# Side-chain swaps in a minibinder against a VapC family toxin

The target, a bacterial VapC family toxin from a type II toxin-antitoxin system: MIILDTHTLIWFIMNDVKLSNNAKKLVVSSEAVFVSVATLWEIAIKMSIGKLSLDGDFDDLFPAQLLANELKVLPIHVDHLSQVSQLPLHHRDPFDRLIIAQGMVENMPIISRDAAFDAYPVKRIW

The starting design, an 81-residue minibinder: RRNAFDFLAFLSPEDRALVEAFMADHKSGPDGAKVFNAYIKIVLAKEGESEQSKVELAMAIMTAYYLLYLDDDDDDDDEDQ

Predicted structure:
Amino acid sequence: MIILDTHTLIWFIMNDVKLSNNAKKLVVSSEAVFVSVATLWEIAIKMSIGKLSLDGDFDDLFPAQLLANELKVLPIHVDHLSQVSQLPLHHRDPFDRLIIAQGMVENMPIISRDAAFDAYPVKRIW
Amino acid sequence: RRNAFDFLAFLSPEDRALVEAFMADHKSGPDGAKVFNAYIKIVLAKEGESEQSKVELAMAIMTAYYLLYLDDDDDDDDEDQ
Repeated sequence: MIILDTHTLIWFIMNDVKLSNNAKKLVVSSEAVFVSVATLWEIAIKMSIGKLSLDGDFDDLFPAQLLANELKVLPIHVDHLSQVSQLPLHHRDPFDRLIIAQGMVENMPIISRDAAFDAYPVKRIW
Repeated sequence: RRNAFDFLAFLSPEDRALVEAFMADHKSGPDGAKVFNAYIKIVLAKEGESEQSKVELAMAIMTAYYLLYLDDDDDDDDEDQ
């Protein structure tokens, strides 16, 4: 079981060359690939404020993309919030911090290009 | 959701006041994350609240922090796109 960070999901959907070949292979071949509700929320915010533009509106893209790629949605639980509140201050992005906390609580590797995740006790794959 | 992220609109007056207090306490850099951690602990400590209500309030605080974070010139983690 693996979880994608926000950039990994965006680059996968866009078929962007920034997605590593190893990451692409893992998303396609893994039996259970999760996307956090936090990632979907962050994407919706970025699109609403004009920092992210995709081929279509959020409501048109994401239900279809999750279904087409068999991506599972990971809900947020209070255990995840408890973990995020205890994280060291190495990383400031609140959505990334929650994804890291979810990876720790659920014992899931995180597919992420961001080496800053390595400051935390999570397995990062890229 | 009005303006896509009128995230305060669905909160009770008490919960809205907590989010507004968080925004008033905001600091740049690592101190901002410290303030965020403190407010999440306050949310988790609320009595008589369902798990879903705590999650929703925490998400409102995360949204507020993210918007303040995006106004911060030191936003290197988003540059990995």

The binder meets the toxin through its third and fourth helices. Helix 3 lies against target residues V78, L81, S82, S85 and L89. Helix 4 covers a hydrophobic stretch of the target that includes W41, I45, I76, P94, F95 and L98, and reaches a charged border at R92 and D93.

Every structure and outcome here is computed rather than measured, with each swap's effect inferred from a prediction of the complex. Each variant is built from and compared with the working design, meaning the best so far.

## D72→G

Binder D72, in helix 4, only grazes target R92. What happens when it becomes glycine?

Predicted binding stays about the same, and the working design keeps D72. G72 has no lasting contact with the toxin. Although aspartate can pair with arginine, this glancing encounter probably contributes little.

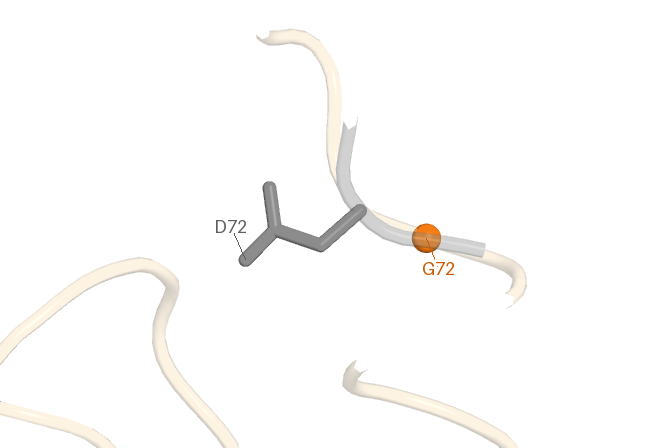
D72→G is shown with the old binder laid onto the new pose, the old side chain gray and the new residue orange, with no target residue (blue in these close-ups) near enough to draw. Here and below, any dashes link polar atoms that lie close in one sampled model; the text goes by what most predictions agree on, which may be fewer bonds.

## Q81→T

The binder's C-terminal residue, Q81, lies in a loop with no regular partner on the target. Does the shorter, branched threonine make a difference?

The variant is expected to bind about as well as before, so Q81 stays. T81 finds no consistent partner either, which likely explains why these polar residues behave alike.

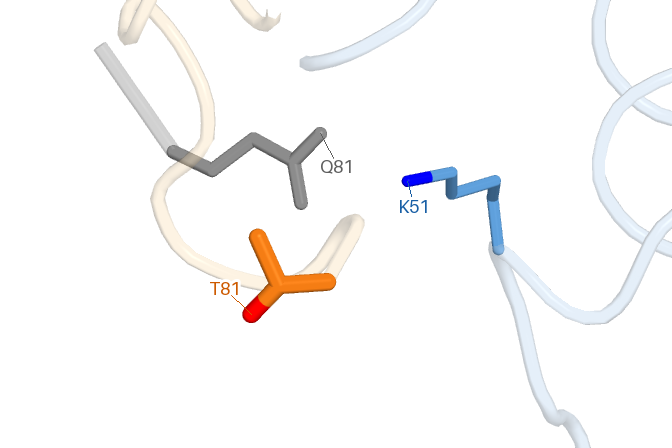
Q81→T appears with target K51, the old binder superposed on the new pose.

## P30→Q

In binder helix 3, P30 brushes target L89 and R92. What follows from replacing its rigid ring with a flexible glutamine?

The swap is predicted to leave binding largely unchanged and is not kept. Q30 makes no persistent target contact, but the pose shifts and binder D31 gains a salt bridge to target R92. A new charge pair in a model need not bring a net benefit.

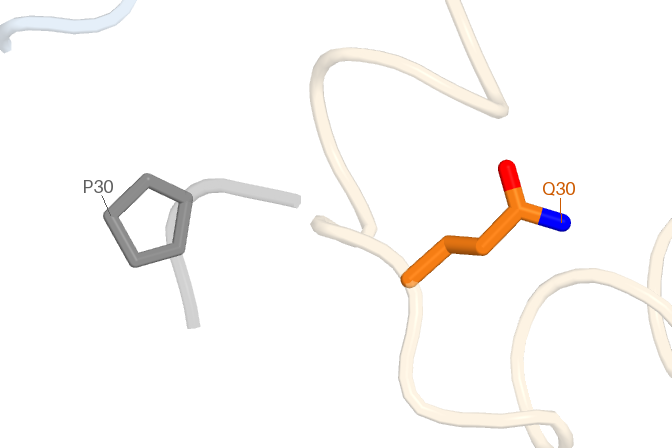
P30→Q is seen with the old binder overlaid on the new pose and no target residue within drawing range.

## P30→D

Suppose the same binder proline, with its faint touch on target L89 and R92, becomes a negatively charged aspartate. How does the design respond?

There is no appreciable change in predicted binding, and P30 remains. D30 does not settle against the target, despite carrying the opposite charge to R92. Together with the glutamine result, this suggests that little depends on the proline's light contacts.

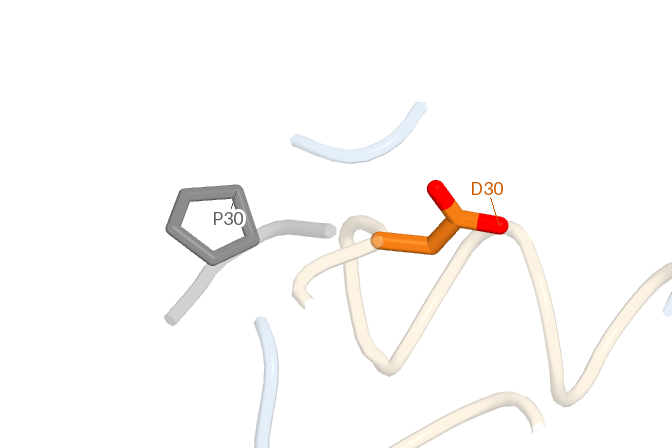
P30→D is drawn with the old binder aligned to the new pose and no target residue close enough to include.

## R1→Q

At the binder's N-terminus, R1 sits in a loop without any sustained target contact. What does a neutral glutamine do here?

This swap is predicted to improve binding, and Q1 enters the working design. Glutamine has no sustained target contact either, so the contacts do not explain the gain.

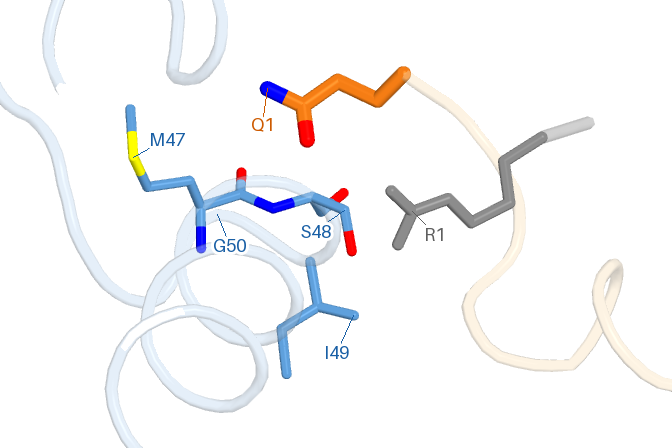
R1→Q is shown with target M47, S48, I49 and G50, the old binder laid onto the new pose.

## A33→T

The small A33 of binder helix 3 just reaches target L89 and R97. How does the larger threonine fare?

Binding is predicted to hold level, and the working design retains alanine. T33 does rest more fully against L89 and R97. The extra packing may be too modest to matter, or may be offset by threonine's poorer fit to a helical backbone.

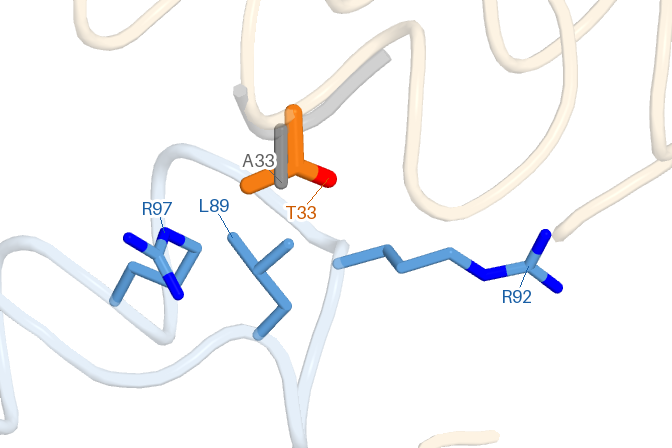
A33→T is pictured beside target L89, R92 and R97.

## Q1→Y

Binder Q1 has no stable contact with the toxin. What is the effect of putting an aromatic tyrosine in its place?

The variant is expected to be a weaker binder, so Q1 stays. Y1 also lacks a stable partner, leaving the loss unexplained by contacts. The predictions prefer glutamine to both arginine and tyrosine, which suggests that charge alone does not govern this position.

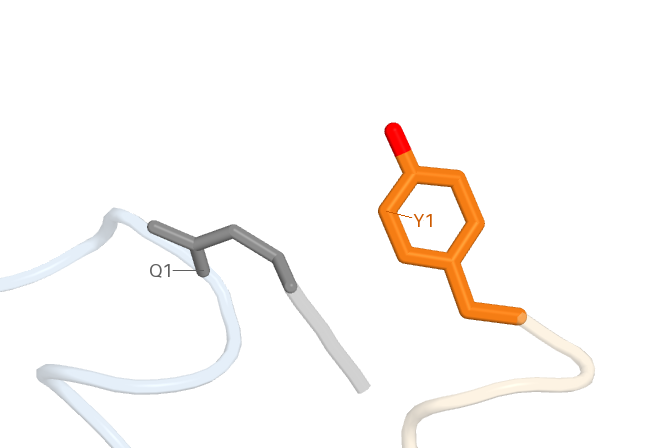
Q1→Y appears with the old binder superposed on the new pose and no target residue near enough to show.

## D80→L

In the working design, D80 of the binder's acidic tail lies against target H7. What comes of exchanging it for a hydrophobic leucine?

Predicted binding is much the same, and D80 is retained. L80 touches target I10 as well as H7. Leucine suits a neighbor like isoleucine, but a probably mobile tail may gain little from such a contact, because holding it still has a cost.

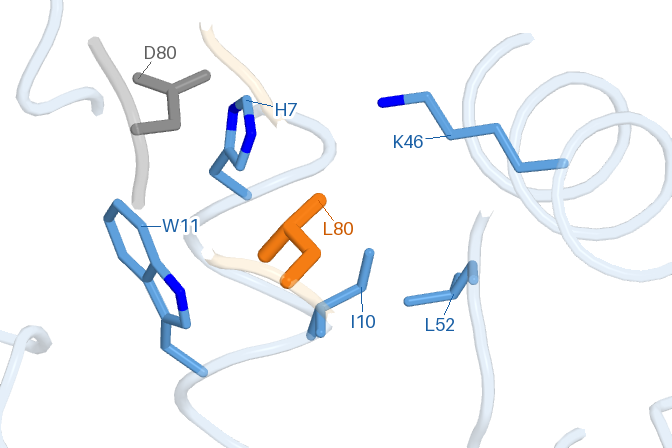
D80→L is shown among target H7, I10, W11, K46 and L52, with the old binder overlaid on the new pose.

## R2→N

Binder R2, in the N-terminal loop, has no regular contact with the target. Does a short, neutral asparagine alter the prediction?

The swap is predicted neither to boost nor to diminish binding, and it is set aside. N2 likewise has no regular partner. Removing a positive charge from this end of the binder is evidently not a general route to a better design.

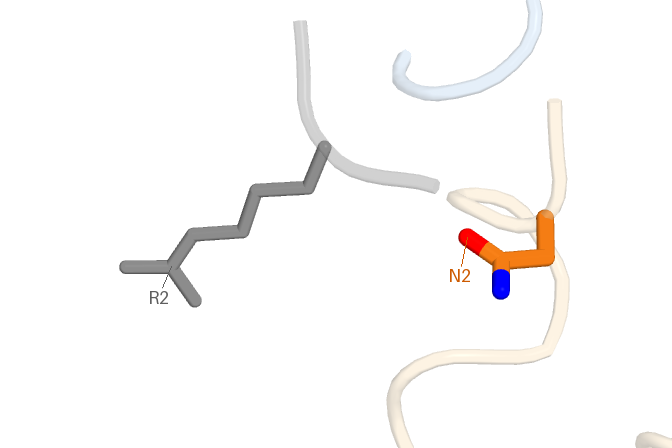
R2→N is seen with the old binder aligned to the new pose and no target residue in drawing range.

## D76→E

D76 belongs to the binder's acidic tail and has no lasting hold on the toxin. What if glutamate carries the same charge one carbon farther out?

Expected binding strength is essentially unaltered, so D76 stays. E76 forms no lasting contact either, and the added reach appears to go unused.

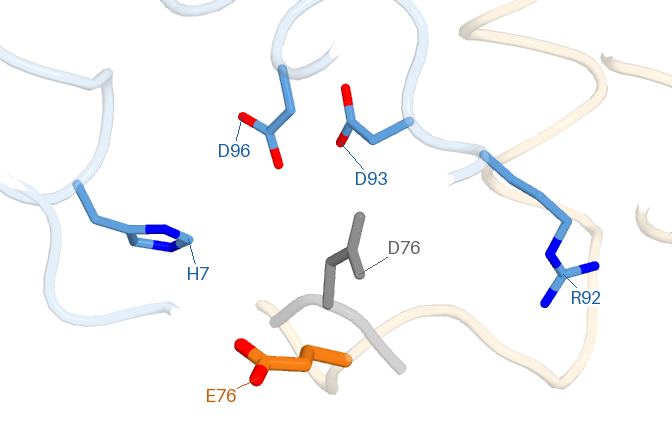
D76→E is drawn with target H7, R92, D93 and D96.

## M62→L

From binder helix 4, M62 nestles against the hydrophobic target residues P94, F95 and L98. How does the shorter, branched leucine compare?

The variant is expected to be a comparable binder, and the working design keeps methionine. L62 still meets P94 and F95 but no longer L98, while binder F36 gains contact with target V84. Leucine probably preserves enough nonpolar cover for this patch, and the F36 contact may make up for some lost reach.

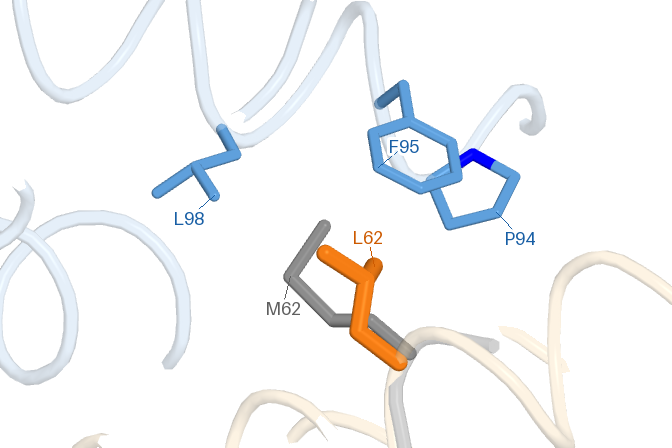
M62→L is shown against target P94, F95 and L98.

## R2→Y

Binder R2 still has no consistent partner on the toxin. What does a tyrosine ring do at this position?

No real change in binding is predicted, and R2 remains. Y2 only skims target S48, probably too lightly to count. With arginine, asparagine and tyrosine all faring alike, the position seems permissive.

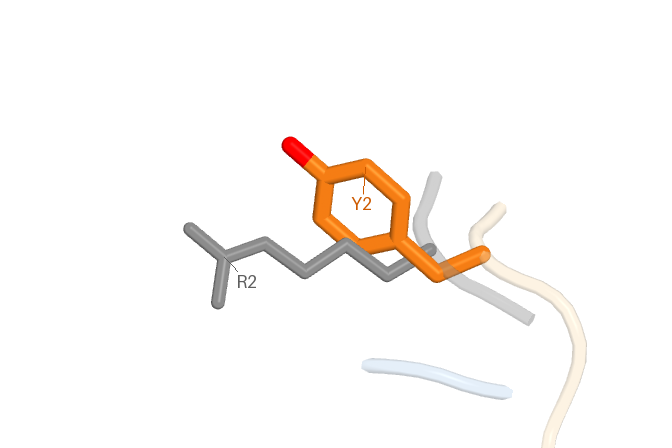
R2→Y is shown in close-up, with no target residue near enough to draw.

## T63→V

T63 in binder helix 4 hydrogen-bonds to target W41 and leans on I45. Valine has nearly the same shape, with a methyl in place of the hydroxyl. What is the result of this swap?

Predicted binding holds about steady, and T63 is kept. V63 gives up the hydrogen bond but packs against both W41 and I45, and binder F36 picks up target V84. Tryptophan offers a broad nonpolar surface as well as a hydrogen-bond donor, so packing plausibly stands in for the polar interaction.

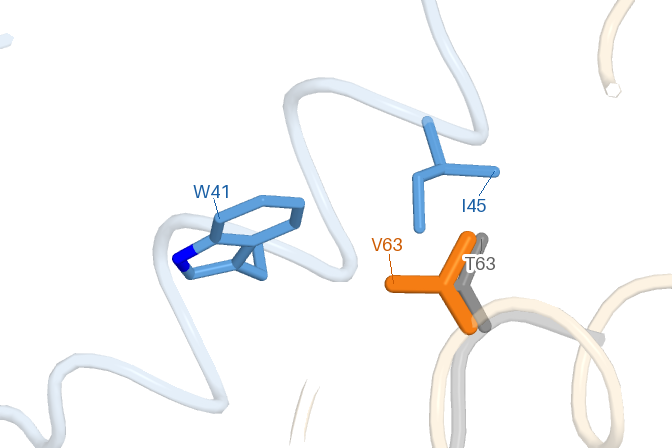
T63→V appears beside target W41 and I45.

## D76→S

Binder D76 has no persistent target contact. Does trading its negative charge for a small, neutral serine matter?

The variant is predicted to bind much like the working design and is not adopted. S76 also stays unengaged. Taken with the glutamate variant, this implies that neither length nor charge is important here.

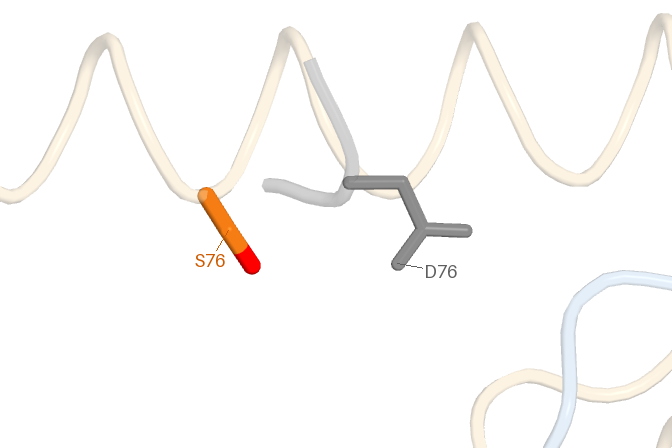
D76→S is pictured with the old binder laid onto the new pose and no target residue close enough to include.

## L44→F

L44 in binder helix 3 sits against target V78, L81 and S82. What happens with phenylalanine, a larger hydrophobic residue?

The swap is predicted to impair binding severely, and L44 stays. F44 touches the same target residues, but binder E51 loses its hydrogen bond to the backbone of target V78, and binder K54 loses its packing against V78. New contacts from binder F36 to target V84 and from binder V55 to target L81 do not compensate. The rigid ring likely needs more room than this spot offers, disturbing the way neighboring helix 4 sits on the toxin.

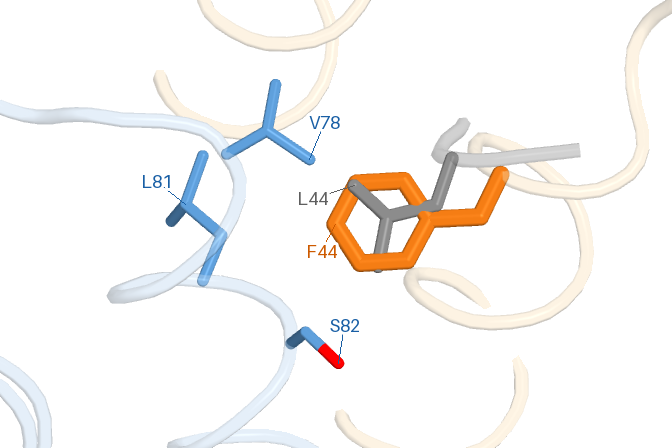
L44→F is shown with target V78, L81 and S82.

## Y69→Q

In the working design, Y69 of binder helix 4 rests against target D93. How does a slimmer, flexible glutamine fare there?

Glutamine is predicted to boost binding, and Q69 joins the working design. It lies along target R92 and hydrogen-bonds to that residue's backbone. Elsewhere, binder A33 gains packing with target L89, and binder F36 with target P94. Binder Y66 loses its hydrogen bond to target E42, along with its packing against E42 and P94.

A flexible amide probably suits this polar border better than a bulky ring does. Since the surrounding contacts also rearrange, the gain cannot be assigned to the new hydrogen bond alone.

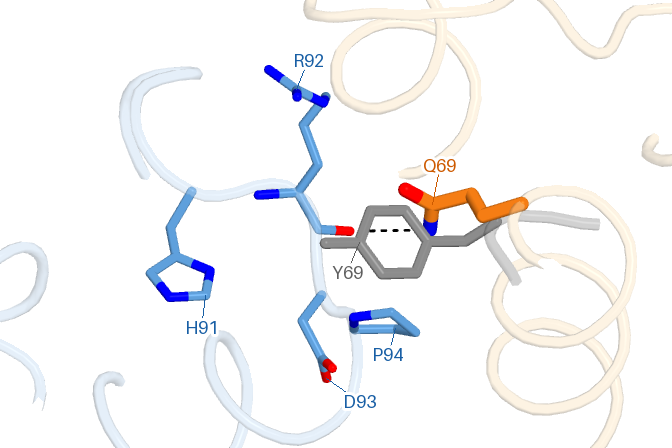
Y69→Q is drawn with target H91, R92, D93 and P94.

## The design with R1→Q and Y69→Q

The best design overall carries these two swaps: QRNAFDFLAFLSPEDRALVEAFMADHKSGPDGAKVFNAYIKIVLAKEGESEQSKVELAMAIMTAYYLLQLDDDDDDDDEDQ

It is expected to be a much stronger binder than the starting design, and its interface is predicted with confidence.

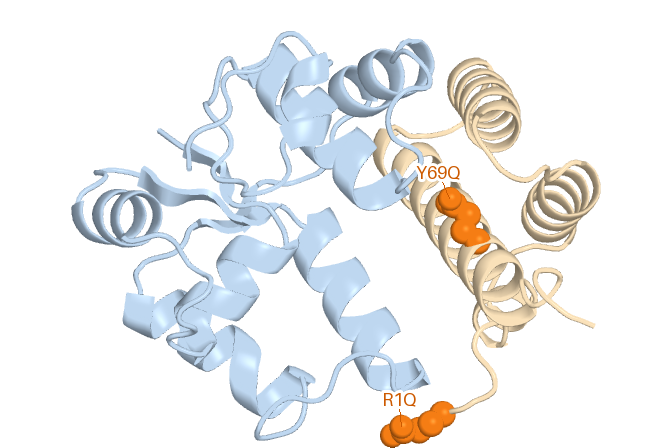
The whole final complex is shown with the target pale blue, the binder pale orange and the side chains from R1→Q and Y69→Q as orange spheres.

## What this target wants from a binder

The predictions favor a pair of helices presenting a closely fitted hydrophobic face. Binder I40, L44, V55 and A58 cover the target surface around I76, V78 and L81. Binder M59, M62, T63, Y65 and Y66 cover the region of W41, I45, P94, F95 and L98. Position 44 strongly prefers leucine to phenylalanine, whereas 62 accepts methionine or leucine and 63 accepts the small, branched threonine or valine.

Around that face, the modelled binder uses polar side chains to hydrogen-bond to the target's backbone: binder N37 to S85 and L87, binder E51 to V78, and binder Q69 to R92. Of these, only position 69 is tested, and there glutamine is favored over tyrosine. The roles of untested positions, polar or hydrophobic, rest on modelled contacts alone. Glutamine is also favored at binder position 1, for no reason the contacts reveal.

The predictions argue against aromatic bulk at binder position 44 above all, and against tyrosine at 1 and 69. They show little to gain from the swaps tried at 2, 30 and 33, or along the acidic C-terminal stretch, even where a new contact appears.